User: My target is an ArsR family transcriptional regulator from Pseudomonadota: MAITTIMNEHERLSILHCLAAMNDYGTNNSIIQSVCAQFGNNMTMDKIGSHLHWLEEQGLLKLDNHESYTLAYLTQRGMDVEQGRATQPGVKRPGPR

My starting antibody Fv is: VH: QVQLVQSGAEVKKPGSSVKVSCKASGGTSSKYMVSWVRQAPGQGLEYLGWIFLYFGATKYNEKFKGRVTITADKSTSTAYMELSSLRSEDTAVYYCARDGPDGPFDFGSAYWGQGTMVTVSS VL: DVVMTQSPLSLPVTLGQPASISCRSSQSLLTSNGTNFLYWFQQRPGQSPRRLIYKGSNRDSGVPDRFSGSGSGTDFTLKISRVEAEDVGVYYCMQNIVDKLTFGQGTKLEIK

Backbone model:
């Protein structure tokens, strides 16, 4: 498995972790970037956008695009993947809590 | 009920630093954000930055670039704001505020500390 | 930055009369799920701010029903149906649709 594939899987899981910790299970792309950096996943806003789009295509979150920011909200399946109750190829399985 | 208690008033000389603490009680979760806001005498409210305690993630108002540091100690439910290179215009009441009991997303500033007066004078 | 503009900045009101405070944002605060990320705060003399209204129109627990928030998108209004002496203070709107919180300039409400 390529290093970039492994990195993408870790990055996507950190996005799901960020959203799962929010009160309404959603937040904006700037907050996602800042939180993912705490997991060691330093991403450009372009890469955040690519991951958010990909995760929406898989049905793990929904996007609300605005002029200067993007909001992302977990779906039920996205929550299940984040908690390890479901699996998604392209997203790393979460570790023990 | 969530209560935020801040450290006491401080008098500082220009060029020095101040560190204000904000201890939360009455909540059960570390999944919340603490925002720092200041108010100069007779002036409005000005945002400084935030910390999301659960992750330790921070964001700062660019106006204070390099002078503000926000940290937290989850074990004591205490957030800290440090402002360095103090100037006379930094004289203000500094408030901490947090979102709802268990909800970080809205940053809605549901609970406010009592404020900490920081006076910068020679 | 999202700029928040309040009017009026000074609002003298006779006891028992209504009061209205306007807040305008430089960007829409309305999300596609119908939520407005707009908040109203009251700061009584010598006190910390107190949240009155969250997410555009929702009153916080313990806030009298004479306070109401309305509006959507870029234009919002805080209304007090009958002003009481305890309502004296400065009122602020705030947005948090982005992570950099910004406040209106404040509206000082005084009893005439």
């Amino acid at each position: 498995m390529a290093i970039t594939t492994i990195m993408n899987e870790h990055e996507r899981l950190s996005i799901l972790h960020c959203l799962a910790a929010m009160n309404d299970y959603g937040t904006n792309n700037s907050i996602i970037q800042s939180v993912c950096a705490q997991f060691g996943n330093n991403m450009t806003m372009d890469k955040i956008g690519s991951h958010l789009h990909w995760l929406e295509e898989q049905g793990l979150l929904k996007l609300d695009n605005h002029e200067s920011y993007t909001l992302a909200y977990l779906t039920q399946r996205g929550m299940d993947v984040e908690q390890g109750r479901a699996t998604q190829p392209g997203v790393k399985r979460p570790g023990p809590r | 009920q969530v209560q935020l208690v801040q450290s006491g008033a401080e008098v500082k000389k220009p060029g020095s630093s101040v560190k204000v603490s904000c201890k939360a009680s009455g909540g059960t979760s570390s999944k919340y954000m603490v925002s720092w806001v200041r108010q100069a005498p007779g002036q409005g409210l000005e945002y400084l930055g935030w910390i999301f305690l659960y992750f330790g993630a921070t964001k700062y108002n660019e106006k204070f670039k390099g002078r503000v540091t926000i940290t937290a100690d989850k074990s004591t439910s205490t957030a800290y704001m440090e402002l360095s290179s103090l100037r006379s215009e930094d004289t203000a009441v500094y408030y901490c505020a947090r979102d709802g009991p268990d909800g970080p997303f809205d940053f809605g500033s549901a609970y406010w500390g009592q404020g900490t007066m920081v006076t910068v004078s020679s | 930055d999202v700029v928040m503009t309040q009017s009026p900045l000074s609002l003298p009101v006779t006891l028992g009369q209504p009061a209205s405070i306007s807040c305008r944002s430089s960007q829409s605060l309305l999300t596609s799920n119908g939520t407005n990320f707009l908040y109203w705060f009251q700061q009584r003399p010598g006190q910390s701010p107190r949240r009155l209204i969250y997410k555009g129109s929702n009153r916080d627990s313990g806030v009298p029903d004479r306070f109401s928030g309305s509006g959507s998108g870029t234009d919002f209004t805080l209304k007090i149906s009958r002003v009481e002496a305890e309502d004296v203070g400065v009122y602020y709107c705030m947005q948090n649709i982005v992570d950099k919180l910004t406040f209106g300039q404040g509206t000082k409400l005084e009893i005439k």

Where do they meet?

Advisor: The heavy chain covers a largely helical, hydrophobic patch comprising Ala21, Met22, Ile31, Val35 and Phe39. The light chain reaches strand residues Asp64, Tyr69 and Leu71. Target residues have no prefix; antibody residues carry H: or L: and are numbered sequentially along each chain. All structures are predicted, and each outcome comes from comparing modelled interfaces rather than from measurement.

User: What does L:Ser32→Asn + L:Asn33→Val do?

Advisor: In CDR-L1, L:Ser32 hydrogen-bonds to Asp64, while L:Asn33 grazes Tyr73. The mutant greatly underperforms the starting baseline in silico. It has no reliable pose, so contacts cannot explain why.

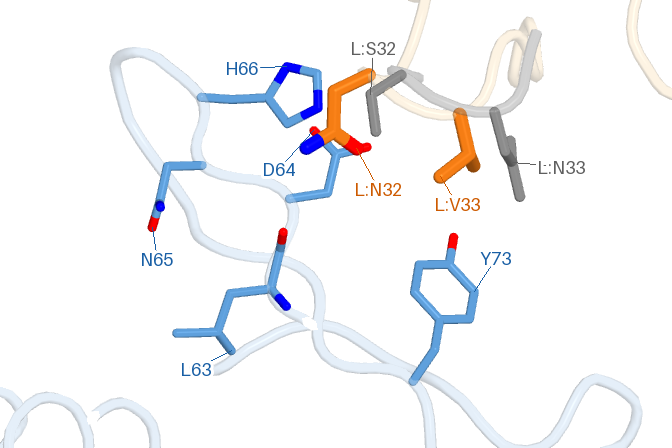
L:Ser32→Asn + L:Asn33→Val overlaid on the earlier pose near Asp64 and Tyr73, with old side chains gray, new ones orange and target residues blue. Each close-up shows one of several predicted models, with close polar atoms joined by dashes; the text follows the consensus of the predictions, so the two can differ.

User: And L:Asn33→Arg + L:Ile97→Val?

Advisor: L:Asn33 only brushes Tyr73, and L:Ile97 in CDR-L3 rests against Tyr69. This pair outperforms in silico and becomes the baseline. L:Arg33 lies against Tyr73 and hydrogen-bonds to the Asp24 backbone, while L:Val97 keeps Tyr69 and adds a backbone hydrogen bond to Asn28. Arginine's reach may help, though either swap could be responsible.

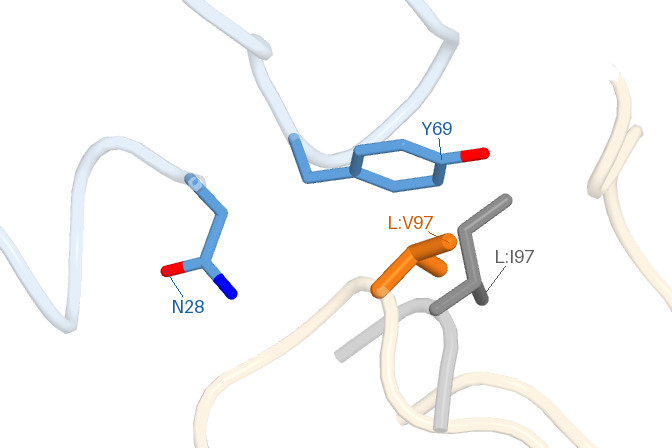
L:Ile97→Val beside Asn28 and Tyr69.

User: What about H:Met33→Phe + L:Asn96→Ser?

Advisor: Neither old residue has a steady target contact in this baseline. In silico the mutant outperforms by a wide margin, and both swaps carry forward. H:Phe33 in CDR-H1 packs against Met22 and Ile31, and H:Pro101 gains a backbone hydrogen bond to Asn23. The ring plausibly fills hydrophobic space, although L:Ser96, still without steady contact, could contribute indirectly.

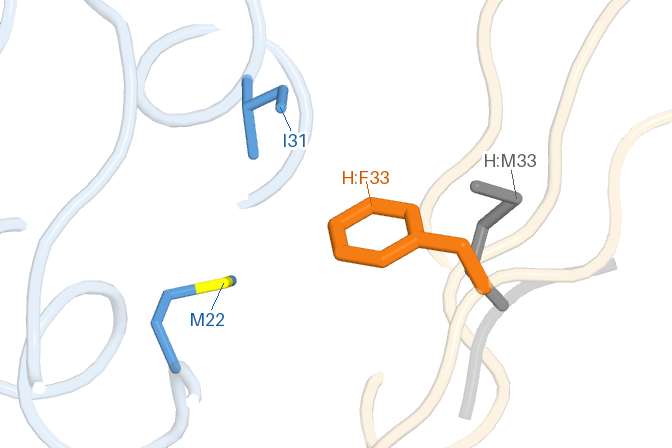
H:Met33→Phe with Met22 and Ile31.

User: How does H:Phe105→Leu + L:Val97→Leu fare?

Advisor: H:Phe105 in CDR-H3 covers Gly26, Thr27 and Leu71; L:Val97 touches Tyr69. The mutant roughly ties in silico, leaving the baseline unchanged. H:Leu105 meets Thr27, Asn28 and Leu71, and L:Leu97 retains Tyr69, suggesting that both positions tolerate another hydrophobic shape.

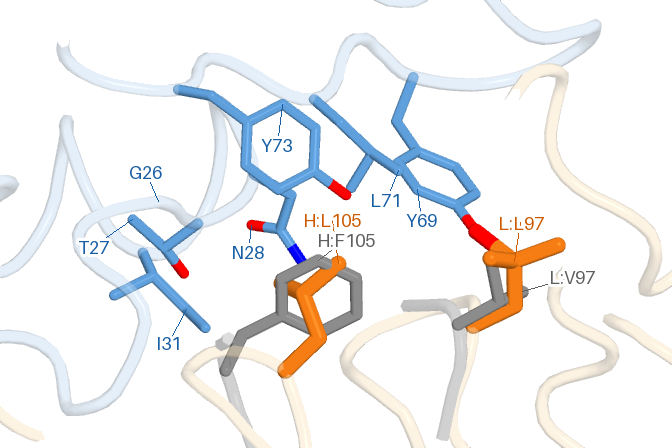
H:Phe105→Leu + L:Val97→Leu among Thr27, Asn28, Tyr69 and Leu71.

User: And H:Phe52→Ile + L:Val98→Thr?

Advisor: H:Phe52 in CDR-H2 sits against Ala21 and Met22, and L:Val98 against Tyr69. This mutant underperforms in silico. L:Thr98 keeps Tyr69, but H:Ile52 merely skims Ile31, and H:Phe33 loses both its partners. Despite new contacts elsewhere, removing the ring seems to loosen neighbouring packing.

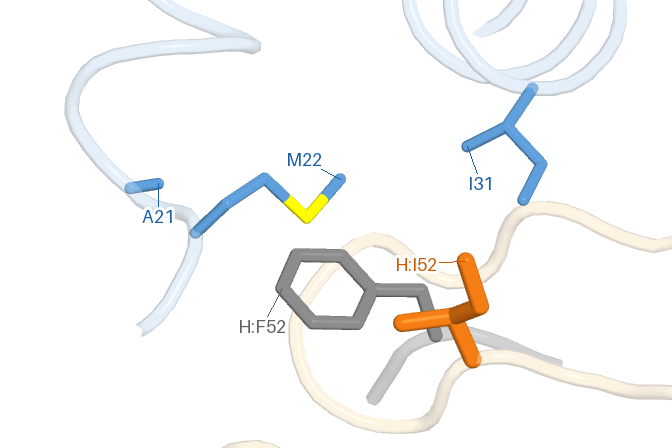
H:Phe52→Ile near Ala21, Met22 and Ile31.

User: What happens with H:Ala57→Asn + L:Val97→Phe + L:Val98→Gln + L:Asp99→Leu?

Advisor: H:Ala57 touches Val35, both valines touch Tyr69, and L:Asp99 hydrogen-bonds to Ser30 while contacting Ile31. Together the swaps underperform severely in silico. No dependable pose emerges. Crowding or loss of the Ser30 bond could matter, but no single swap can be blamed.

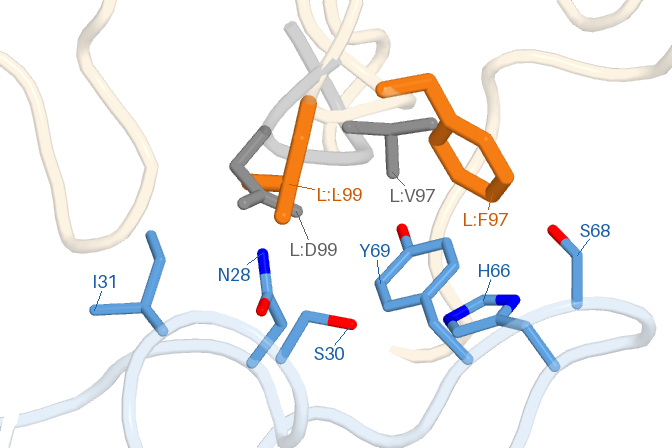
L:Asp99→Leu + L:Val97→Phe with Ser30, Ile31 and Tyr69.

User: And H:Ala57→Tyr + H:Pro104→Asn?

Advisor: H:Ala57 rests on Val35, while H:Pro104 lightly touches Asn23 and Asp24. In silico, this pair underperforms heavily. Its placement is too uncertain to read contacts from. Tyrosine may be too large here, or proline may be needed to shape CDR-H3.

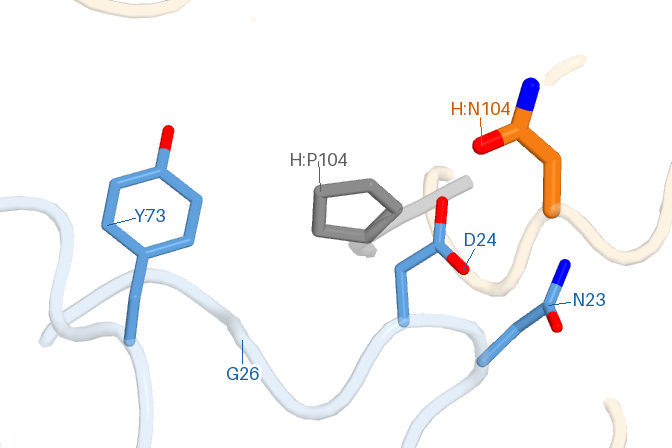
H:Pro104→Asn overlaid on the earlier pose near Asn23 and Asp24.

User: What about H:Tyr54→Leu + H:Gly103→Ile?

Advisor: H:Tyr54 leans on Ala21, and H:Gly103 grazes Asn23 and Asp24. The mutant underperforms in silico. H:Ile103 makes a backbone hydrogen bond to Asn23, but H:Leu54 scarcely reaches Ala21. Losing ring packing or glycine's flexibility may outweigh that bond.

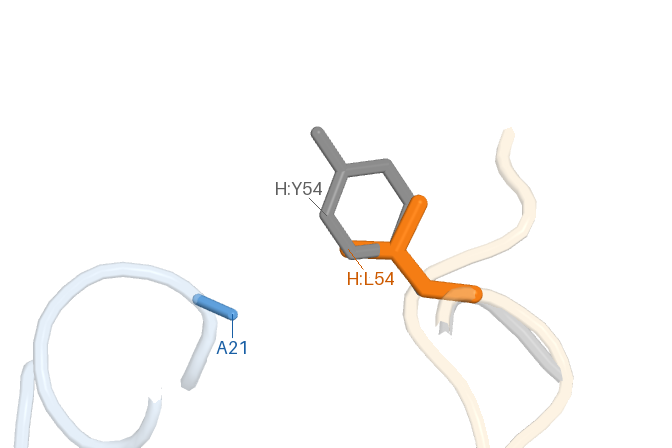
H:Tyr54→Leu beside Ala21.

User: How about H:Phe52→Leu + H:Phe107→Gly?

Advisor: H:Phe52 covers Ala21 and Met22, and H:Phe107 contacts Ile31. Replacing both underperforms in silico. H:Leu52 only brushes Met22 and Val35, H:Gly107 has no stable contact, and H:Phe33 and H:Trp50 lose Met22 and Ser34 respectively. The aromatic residues probably support one another as a cluster.

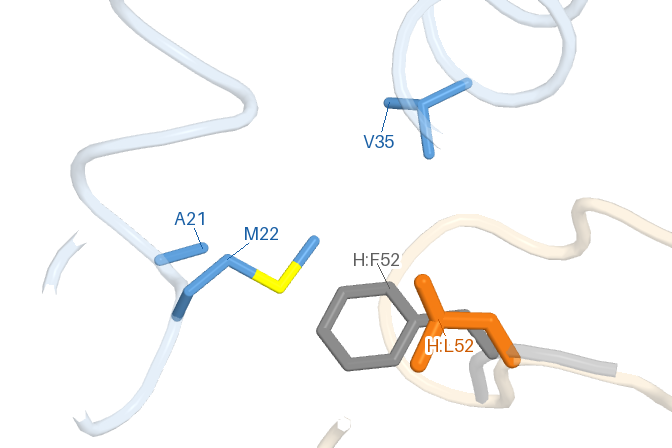
H:Phe52→Leu with Ala21, Met22 and Val35.

User: And H:Phe52→Ser + H:Tyr54→Asn?

Advisor: Both rings touch Ala21, and H:Phe52 also meets Met22. The mutant underperforms in silico by a large margin. H:Ser52 makes no lasting contact, H:Asn54 hardly reaches Ala21, and the H:Pro101 bond to Asn23 disappears. Small polar side chains likely leave this nonpolar surface poorly covered.

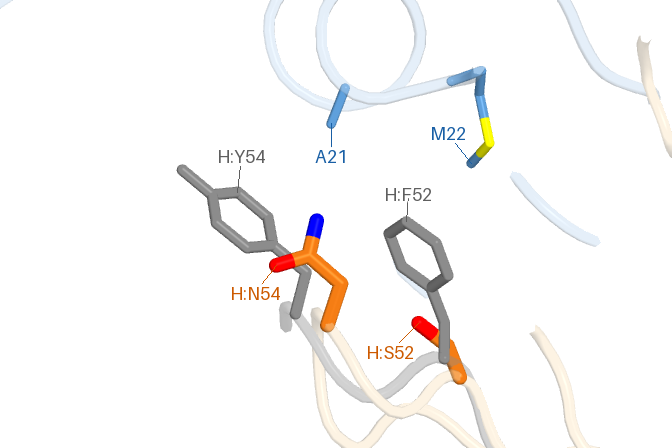
H:Phe52→Ser + H:Tyr54→Asn near Ala21 and Met22.

User: What does H:Phe55→Tyr + H:Phe105→Asn + L:Val97→Ile + L:Val98→Ile do?

Advisor: H:Phe55 contacts Ala21, Val35 and Phe39; H:Phe105 contacts Gly26, Thr27 and Leu71; both valines meet Tyr69. The combination outperforms in silico and becomes the baseline.

H:Tyr55 keeps Val35 and Phe39, and both isoleucines keep Tyr69. H:Asn105 settles against Met22 and Asn23, hydrogen-bonding to the latter's backbone, while H:Gly103 replaces H:Pro101 in bonding to Asn23. An amide may suit this loop's available backbone groups, but its effect is not isolated.

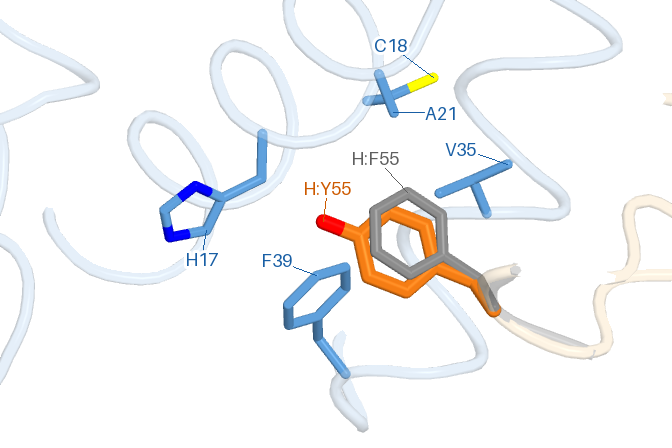
H:Phe55→Tyr among Ala21, Val35 and Phe39.

User: And H:Tyr55→Met + L:Thr31→Tyr?

Advisor: H:Tyr55 lies against Val35 and Phe39, and L:Thr31 against Leu71. In silico the mutant greatly underperforms. H:Met55 touches Ala21, Val35 and Phe39, while L:Tyr31 keeps Leu71 and adds packing and a hydrogen bond with Tyr73. H:Ala57 loses Ser34, but the contacts do not explain so large a drop.

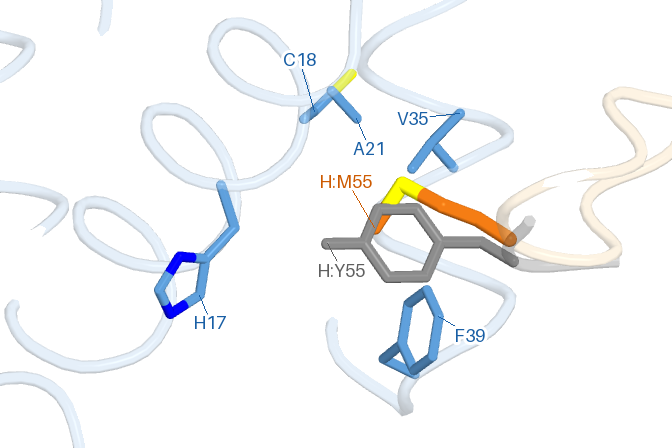
H:Tyr55→Met beside Ala21, Val35 and Phe39.

User: What about L:Thr31→Asn + L:Ser96→Glu?

Advisor: L:Thr31 touches Leu71, whereas L:Ser96 has no steady partner. Performance is about level in silico, so the baseline stays. L:Asn31 shifts to His66, and L:Glu96 remains uninvolved, which may be why its charge is tolerated. H:Asn105 loses Asn23 and L:Asp99 loses Ile31, without evident net cost.

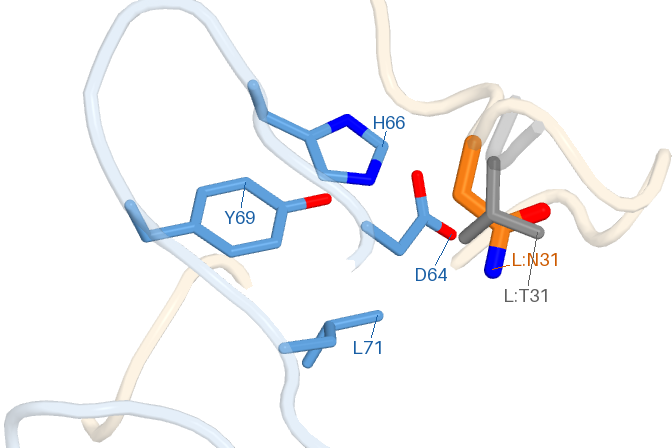
L:Thr31→Asn near His66 and Leu71.

User: How does H:Phe33→Ile + L:Ser32→His fare?

Advisor: H:Phe33 bridges Met22 and Ile31, and L:Ser32 hydrogen-bonds to Asp64. This pair underperforms sharply in silico. L:His32 preserves the Asp64 bonds, but H:Ile33 has no consistent contact and H:Gly103 loses its Asn23 bond. The missing ring is the likelier cause, although histidine may share the blame.

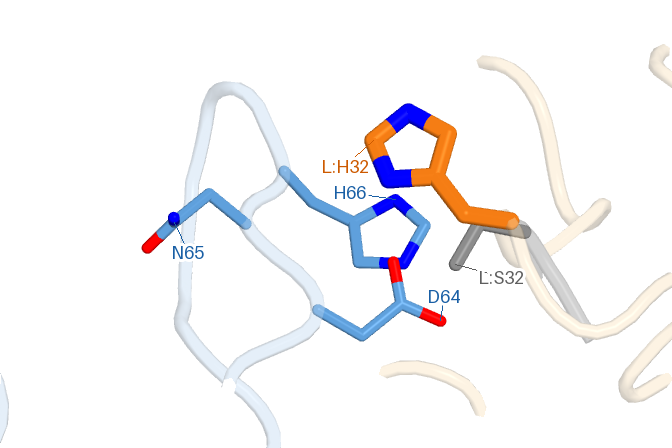
L:Ser32→His with Asp64, Asn65 and His66.

User: And H:Phe52→Leu + H:Tyr55→Phe + H:Ala110→Asp + L:Asp99→Gly?

Advisor: H:Phe52 meets Ala21 and Met22, H:Tyr55 meets Val35 and Phe39, and L:Asp99 engages Ser30 and Ile31. H:Ala110 has no steady contact. The set strongly underperforms in silico. H:Phe55 adds Cys18 and Ala21, and H:Asp110 stays uninvolved, but H:Leu52 only skims Met22 and Val35, and H:Gly99 just grazes Asn28. Thinner packing and the lost Ser30 bond plausibly both hurt.

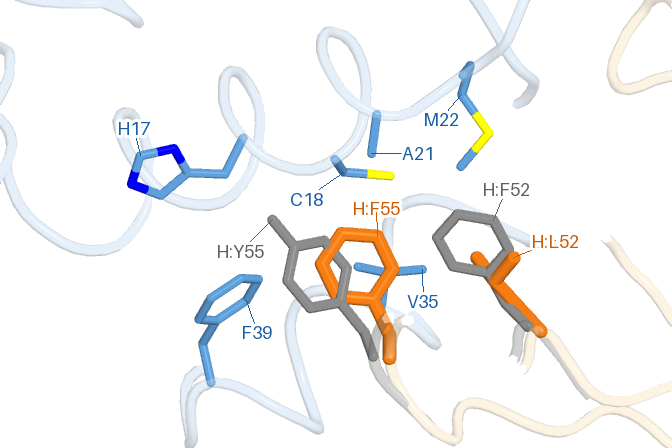
H:Tyr55→Phe + H:Phe52→Leu among Ala21, Met22, Val35 and Phe39.

User: What about H:Tyr55→Glu + L:Gln27→His?

Advisor: H:Tyr55 covers Val35 and Phe39, and L:Gln27 hydrogen-bonds to Ser68. In silico, the mutant underperforms by far. H:Glu55 retains only Phe39, L:His27 trades the bond for faint contact with Glu67, and H:Ala57 loses Ser34. A carboxylate probably suits this hydrophobic patch poorly, and the missing bond may add to the cost.

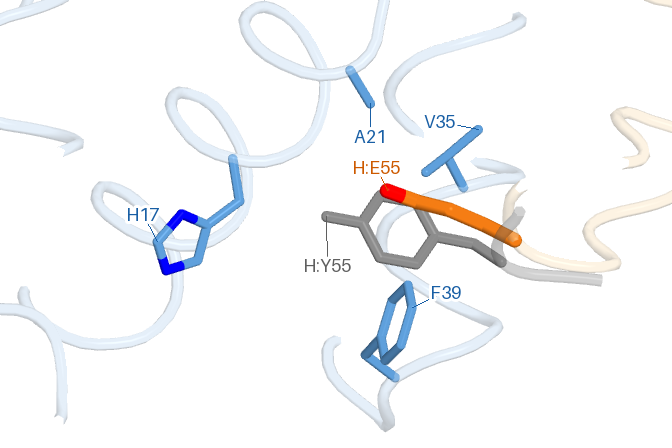
H:Tyr55→Glu near Val35 and Phe39.

User: Which design is best overall?

Advisor: It carries H:Met33→Phe + H:Phe55→Tyr + H:Phe105→Asn + L:Asn33→Arg + L:Asn96→Ser + L:Val98→Ile, with L:Ile97 as in the start. It far outperforms the start in silico, and its interface is confidently predicted.

Its sequence is: VH: QVQLVQSGAEVKKPGSSVKVSCKASGGTSSKYFVSWVRQAPGQGLEYLGWIFLYYGATKYNEKFKGRVTITADKSTSTAYMELSSLRSEDTAVYYCARDGPDGPNDFGSAYWGQGTMVTVSS VL: DVVMTQSPLSLPVTLGQPASISCRSSQSLLTSRGTNFLYWFQQRPGQSPRRLIYKGSNRDSGVPDRFSGSGSGTDFTLKISRVEAEDVGVYYCMQSIIDKLTFGQGTKLEIK

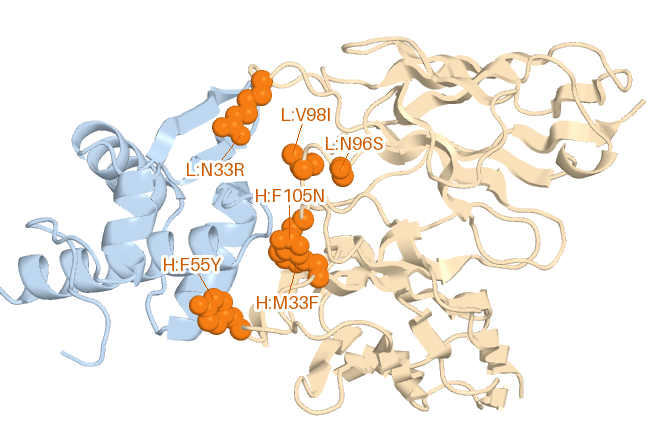
The whole final complex, with the target pale blue, the binder pale orange and side chains that differ from the start as orange spheres.

User: What does this target want from a binder?

Advisor: The predictions favor aromatic cover of the hydrophobic patch: H:Phe33, H:Phe52 and H:Tyr54 around Ala21 and Met22, H:Trp50 and H:Phe107 on Ile31, and tyrosine or phenylalanine at H:55 against Val35 and Phe39. On the strands, they favor aliphatic residues at L:97 and L:98 against Tyr69, with the long L:Arg33 reaching Tyr73.

Around this packing they favor polar partners: H:Asn105 for the Asn23 backbone, H:Lys59 and L:Asp99 for Ser30, L:Ser32 for Asp64, and L:Gln27 for Ser68. H:105 and L:96 appear comparatively tolerant.

Because swaps come in groups, individual preferences are inferences. The predictions argue against removing the core rings, placing a negative charge at H:55, enlarging H:Ala57 or giving up L:Asp99, and extra contacts alone do not ensure stronger predicted binding.